# Fitting a minibinder to the helices of a pectinesterase inhibitor domain

A binding site that mixes greasy side chains with polar and charged ones poses a chemical problem. Covering hydrocarbon is generally favorable, but a polar group stripped of its water needs a new partner. Our target, a pectinesterase inhibitor domain-containing protein from the IRL clade of legumes, offers such a mixture along its helices.

Target sequence: MAASTYLSLSFVKMVAIEKTTKAQEYVKQMMNQYPSSQPIKLCATEKYDTLINQLKGVLIEDPDIIDMKAKYAADALDECETALAGEKIVNVSSIYTLNNNMMLLADIVRITASNI

The binder is a 69-residue miniprotein with three helices.

Starting sequence: MSFEELLDDAEDFIENNDIPSNIKLIVRLLAAFLRLTSEGEDVSGDEAKLREIKRELKEIDREQRRRRR

The two are predicted to dock like this:
Amino acid sequence: MAASTYLSLSFVKMVAIEKTTKAQEYVKQMMNQYPSSQPIKLCATEKYDTLINQLKGVLIEDPDIIDMKAKYAADALDECETALAGEKIVNVSSIYTLNNNMMLLADIVRITASNI
Amino acid sequence: MSFEELLDDAEDFIENNDIPSNIKLIVRLLAAFLRLTSEGEDVSGDEAKLREIKRELKEIDREQRRRRR
Repeated sequence: MAASTYLSLSFVKMVAIEKTTKAQEYVKQMMNQYPSSQPIKLCATEKYDTLINQLKGVLIEDPDIIDMKAKYAADALDECETALAGEKIVNVSSIYTLNNNMMLLADIVRITASNI
Repeated sequence: MSFEELLDDAEDFIENNDIPSNIKLIVRLLAAFLRLTSEGEDVSGDEAKLREIKRELKEIDREQRRRRR
């Protein structure tokens, strides 16, 4: 029982990290297509790296600490979107959609950890 | 690992392990999320269905927080 519950978090994290890594690859392809866009570069590299690192760091622990780590992930995506608001030439709507999806995925990981 | 493999793994995990019903529901919501977000370079999904998944997750979160306080 307890071992299979612990494996549930490991499984959910593995899926989330894989999906988020694929999402980062998409934003990196946009960065490669539009190399002069500093907002896209910031999202593709720094902010998605932070998001992936926060997902890797979710543990079974004090729920307040789990929530604090989730706030760091949300802040990274907020900073990405603040930067994207300055992008005036490239259509970045797909990155906003992707960010919203990644935030939901991060919530799945957070809530899994909190329910164990 | 491919997207279809992730979906299969989630379904197999639910079927092959004795996990609590709240965790099982979360894995089912993960699988639903994976189906809705599998497509295209613009990464569009059914926004109404994604909002429904978010609402269900929020209810699970609220119930857990209530039980632990």

Each trial makes two swaps in the template, the best binder so far. Every structure here, and every gain, loss or tie, is a computational estimate rather than a measurement.

## The polar rim

Trial 1 changes serine 38 to glycine and aspartate 61 to alanine, which is predicted to leave a poorer binder than the template. Asp61 forms a salt bridge with the target's Arg110 and rests against its Ile111, and alanine does neither. Gly38 gives up a faint contact with target Lys19, and the binder adopts a different pose. The missing charge pair is a plausible cause, though neither swap is tested alone.

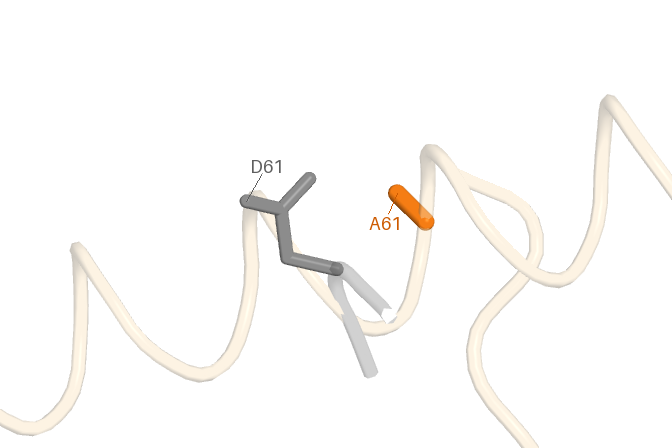
Aspartate 61 to alanine, with the old binder laid onto the new pose, the old side chain gray and the new one orange; target residues, blue in close-ups, are too distant to appear. Only one of the repeated predictions is pictured each time, with dashes for its possible hydrogen bonds; the text goes by what most predictions agree on, which may be fewer bonds.

Trial 2 tests methionine 1 to isoleucine with glutamate 47 to glutamine, and the variant is predicted to bind more strongly. Position 1 trades a backbone hydrogen bond to target Glu18 for a glancing contact. Gln47 brushes the target's Thr97 and Asn101, where glutamate had no lasting partner, and the binder's Leu50 settles against target Leu104. That extra hydrophobic contact may matter more than the small local changes. Both swaps enter the template.

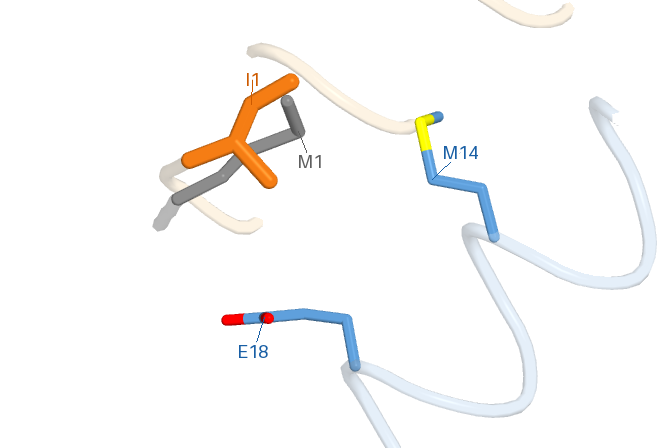
Methionine 1 to isoleucine, beside target Met14 and Glu18.

## The hydrophobic surfaces around the target's Leu104 and Phe11

In trial 3, the variant with leucine 50 to tyrosine and isoleucine 53 to alanine shows far poorer predicted binding. Both original side chains lean on target Leu104, and the variant cannot be placed reliably. Tyrosine may crowd this spot while alanine leaves a gap.

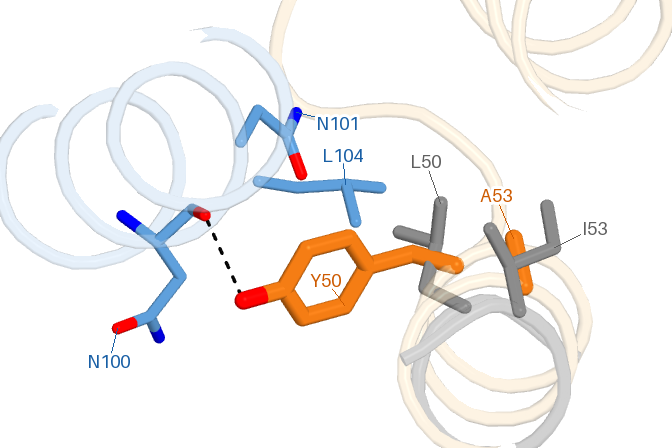
Leucine 50 to tyrosine and isoleucine 53 to alanine, with target Asn100, Asn101 and Leu104.

After phenylalanine 33 to leucine and serine 38 to asparagine in trial 4, the binder is expected to lose a great deal of affinity. Phe33 spans the target's Lys19, Asn101, Leu104 and Leu105, whereas Leu33 reaches only the leucines. Asn38 gains a hydrogen bond to target Lys19, but the binder's Asn17, Val43 and Ile53 lose contacts. A new hydrogen bond apparently cannot make up for the thinner packing.

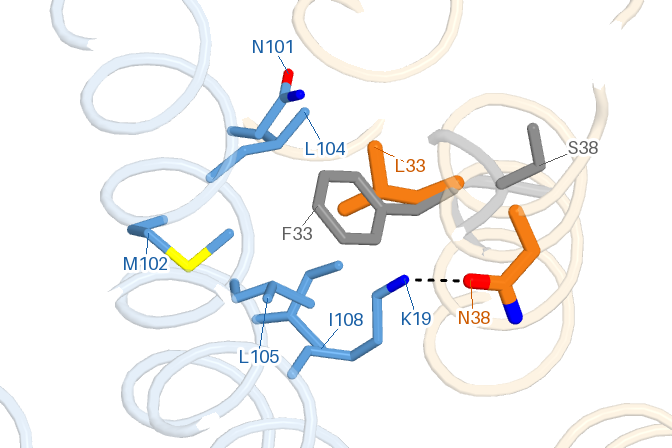
Phenylalanine 33 to leucine and serine 38 to asparagine, near target Lys19, Asn101, Leu104 and Leu105.

Carrying alanine 10 to leucine and leucine 25 to phenylalanine, the binder of trial 5 forms a stronger predicted interaction. Position 10 lies against target Phe11 before and after, and the larger leucine probably covers more of the ring. The binder's Phe13 regains its starting contact with that ring, and its Ile23 reaches target Ile116. Position 25 has no lasting target contact in either form, though it could act through the binder's fold. Both swaps are carried forward.

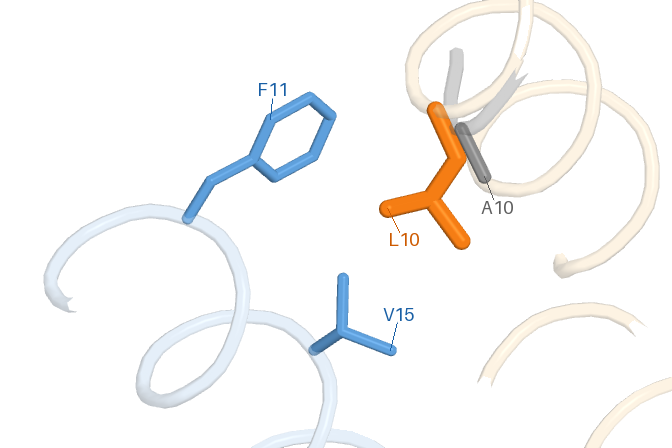
Alanine 10 to leucine, beside target Phe11 and Val15.

Introduced into this template in trial 6, phenylalanine 33 to leucine and isoleucine 53 to threonine produce a large predicted loss in binding. No dependable arrangement of the complex emerges. Both original residues touch target Leu104, and Phe33 now also reaches target Ile108, so smaller replacements, one of them polar, probably leave this patch poorly covered.

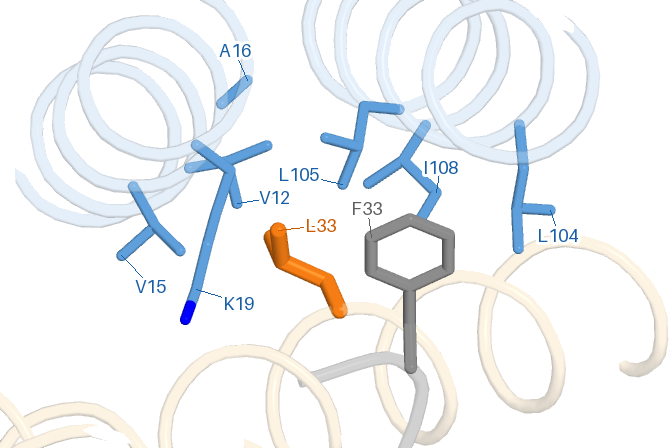
Phenylalanine 33 to leucine, among target Val15, Lys19, Leu104, Leu105 and Ile108.

## Polar partners at the target's Asn115, Arg110 and Asp67

Trial 7 swaps asparagine 22 to glutamine and serine 38 to glycine, and is predicted to leave binding about the same. Asn22 hydrogen-bonds to target Asn115, which the longer glutamine only grazes. Gly38 picks up a backbone hydrogen bond to target Lys19 as the binder's Thr37 loses its own. These polar contacts seem to have some give, and the template stays as it is.

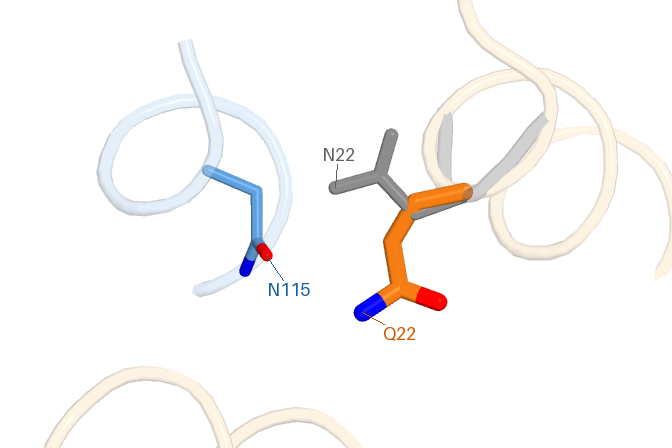
Asparagine 22 to glutamine, next to target Asn115.

Trial 8 assesses leucine 10 to isoleucine with aspartate 61 to glutamate, and the variant is predicted to bind less strongly. Ile10 still meets target Phe11. Glu61 keeps the salt bridge to target Arg110, but loses target Ile111 and brings its negative charge near target Asp67. Other contacts go too, including the hydrogen bond from binder Asn22. Charge repulsion may contribute, as may isoleucine's different branching.

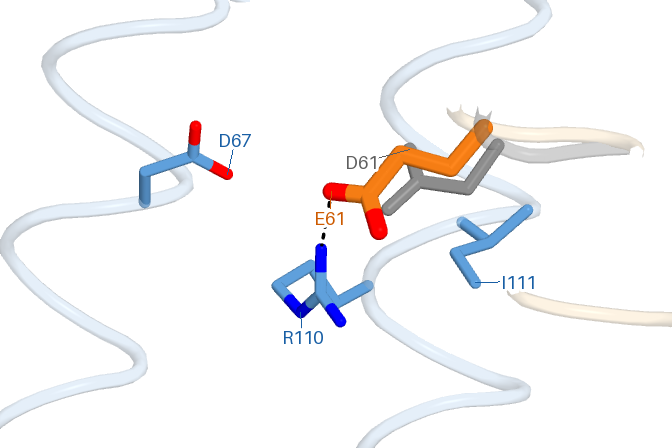
Aspartate 61 to glutamate, with target Asp67, Arg110 and Ile111.

In trial 9, the variant with serine 44 to asparagine and arginine 65 to glycine shows poorer computed binding. Position 44 loses a marginal contact with target Thr97. Glycine removes Arg65's salt bridge to target Asp67, along with its unfavorable closeness to target Arg110. The bridge may be worth more than the repulsion costs, and glycine may also loosen the helix.

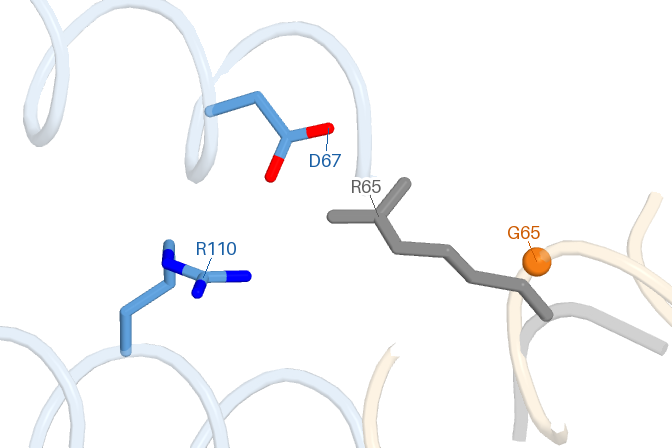
Arginine 65 to glycine, near target Asp67 and Arg110.

## The central patch and its borders

After phenylalanine 33 to methionine and valine 43 to leucine in trial 10, the expected affinity falls steeply. In the template, Phe33 fills the center and Val43 touches the target's Tyr26 and Ser94. The variant's placement is too uncertain to read new contacts from. Flexible methionine may be a poor substitute for a flat ring, although the larger residue at 43 could share the blame.

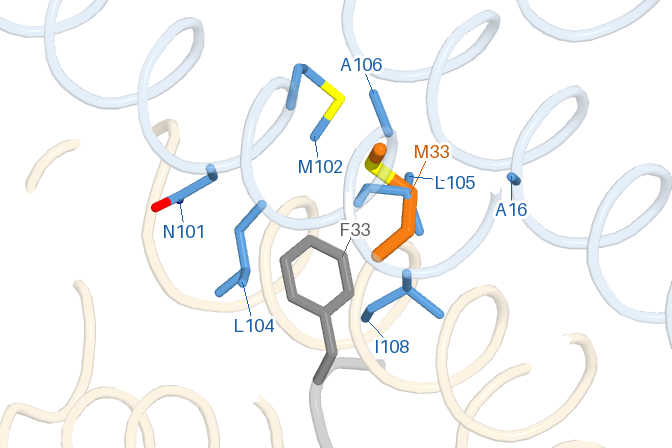
Phenylalanine 33 to methionine, with the variant laid onto the earlier design's pose, near target Asn101, Leu104, Leu105 and Ile108.

With asparagine 17 to aspartate and glutamine 64 to glutamate, the binder of trial 11 forms a predicted interaction that roughly matches the template's. Position 17 lets go of target Ser4. Glu64 stays against the target's Ser114 and Asn115 but cannot donate glutamine's hydrogen bond to the Ser114 backbone. The binder's Ile23 and Gln47 also lose contacts. These losses do not explain the tie, and neither swap is kept.

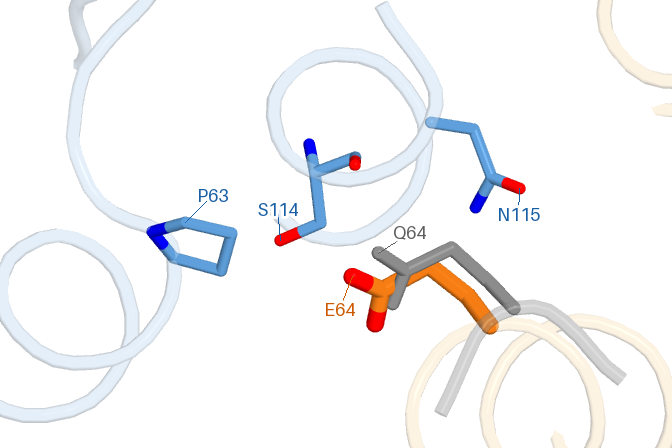
Glutamine 64 to glutamate, with target Pro63, Ser114 and Asn115.

Introduced in trial 12, isoleucine 26 to leucine and glycine 45 to serine produce essentially no net change in modelled binding. Leucine covers the target's Ile111, Thr112 and Asn115 just as isoleucine does, which makes sense for an equally sized hydrophobic side chain. Ser45 adds a hydrogen bond to target Asn101 without evident benefit, so the template stands.

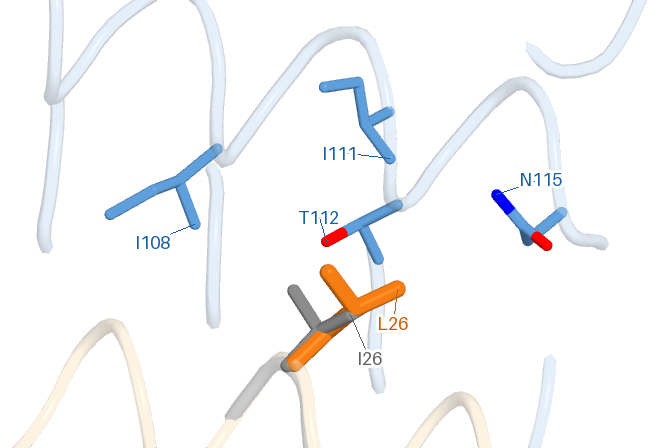
Isoleucine 26 to leucine, facing target Ile108, Ile111, Thr112 and Asn115.

Trial 13 changes phenylalanine 33 to arginine and leucine 50 to alanine, and is predicted to give a far poorer binder. No trustworthy pose is found. Arginine would bring a charge among the target leucines that Phe33 covers, while alanine probably falls short of target Leu104, the partner of Leu50. Either could be costly.

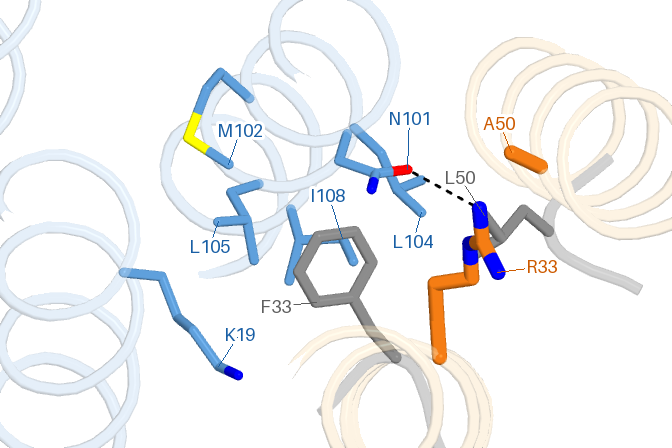
Phenylalanine 33 to arginine and leucine 50 to alanine, near target Lys19, Asn101, Leu104, Leu105 and Ile108.

## The region around the target's Ser4 and Asn115

Trial 14 tests leucine 6 to valine with aspartate 18 to glutamate, and the variant is predicted to bind about as strongly as the template. Val6 still reaches target Val15. Position 18 hydrogen-bonds to target Ser4 through its own backbone, which may be why side-chain length matters little. The binder's Ile1 gains firmer contact with target Glu18, but the swaps are not adopted.

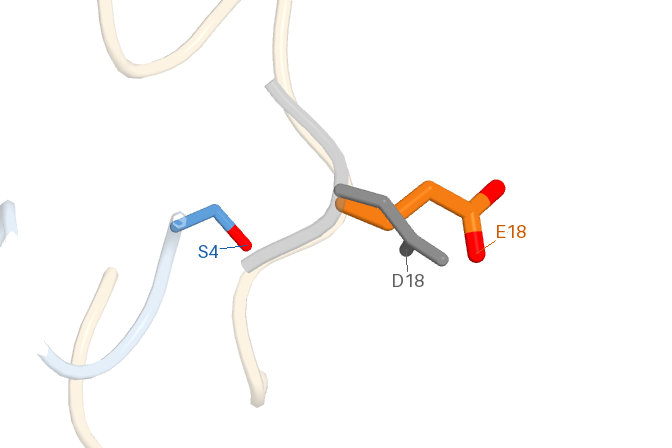
Aspartate 18 to glutamate, beside target Ser4.

In trial 15, the variant with isoleucine 26 to glutamine and glutamine 47 to asparagine shows much poorer predicted binding. Gln26 leaves the target's Ile111 and Thr112 and merely skims its Asn115. The shorter Asn47 loses the hydrogen bond that Gln47 makes to target Asn101 in the current template. The binder shifts, gaining contacts through Leu29 and Phe33 while losing others through Phe3 and Asp9. A polar amide probably suits position 26 poorly, though its effect is not isolated.

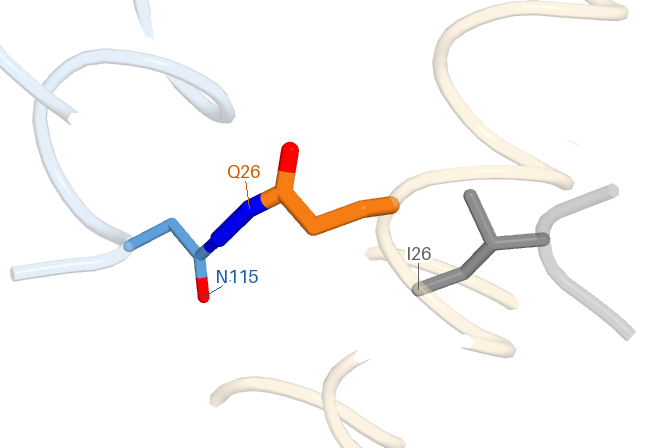
Isoleucine 26 to glutamine, with the old binder laid onto the new pose, near target Asn115.

After isoleucine 23 to serine and arginine 65 to glutamate in trial 16, the binder is expected to suffer a large loss in affinity. Its position on the target becomes uncertain. Serine lacks the hydrocarbon that Ile23 lays against the target's Asn115 and Ile116. Reversing the charge at 65 could attract target Arg110, but would turn the salt bridge with target Asp67 into a repulsion.

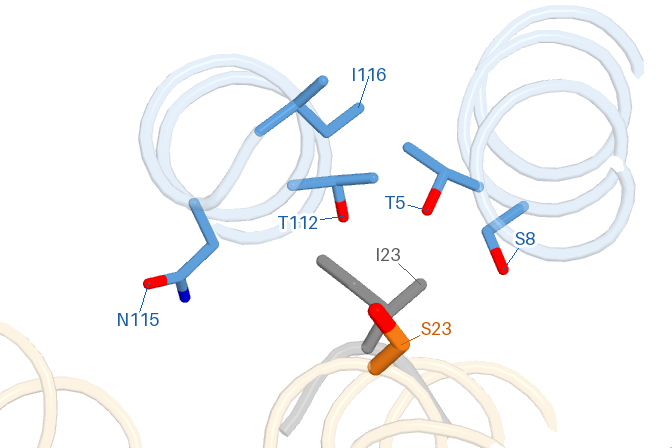
Isoleucine 23 to serine, among target Thr5, Ser8, Thr112, Asn115 and Ile116.

## The whole interface

The best design is the template from trial 5, which is predicted to bind far better than the start and has a confidently modelled interface. It carries methionine 1 to isoleucine, alanine 10 to leucine, leucine 25 to phenylalanine and glutamate 47 to glutamine.

Final sequence: ISFEELLDDLEDFIENNDIPSNIKFIVRLLAAFLRLTSEGEDVSGDQAKLREIKRELKEIDREQRRRRR

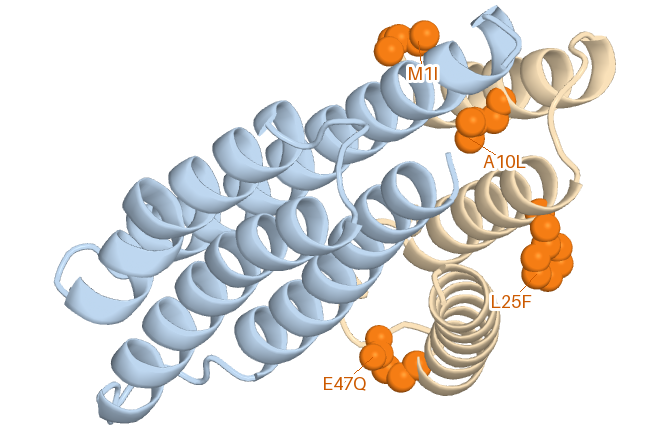
The final complex, with the target pale blue, the binder pale orange and the side chains that differ from the start as orange spheres.

Because the swaps come in pairs, lessons about single positions are inferences. The predictions favor a continuous hydrophobic center, with the binder's Phe33 over the target's Leu104, Leu105 and Ile108, supported by aliphatic side chains at binder positions 50 and 53. They also favor leucine at 10 against target Phe11, isoleucine at 23 near target Ile116, and isoleucine or leucine at 26 over target Ile111.

At the rim, they favor a short acid at binder position 61 for target Arg110, arginine at 65 for target Asp67, and glutamine at 47 within reach of target Asn101. Binder positions 6, 17, 18, 22, 45 and 64 appear to tolerate modest changes.

The predictions argue against replacing the ring at 33, making the central hydrophobic side chains smaller or more polar, breaking the salt bridges, or counting on an added hydrogen bond to repay lost packing.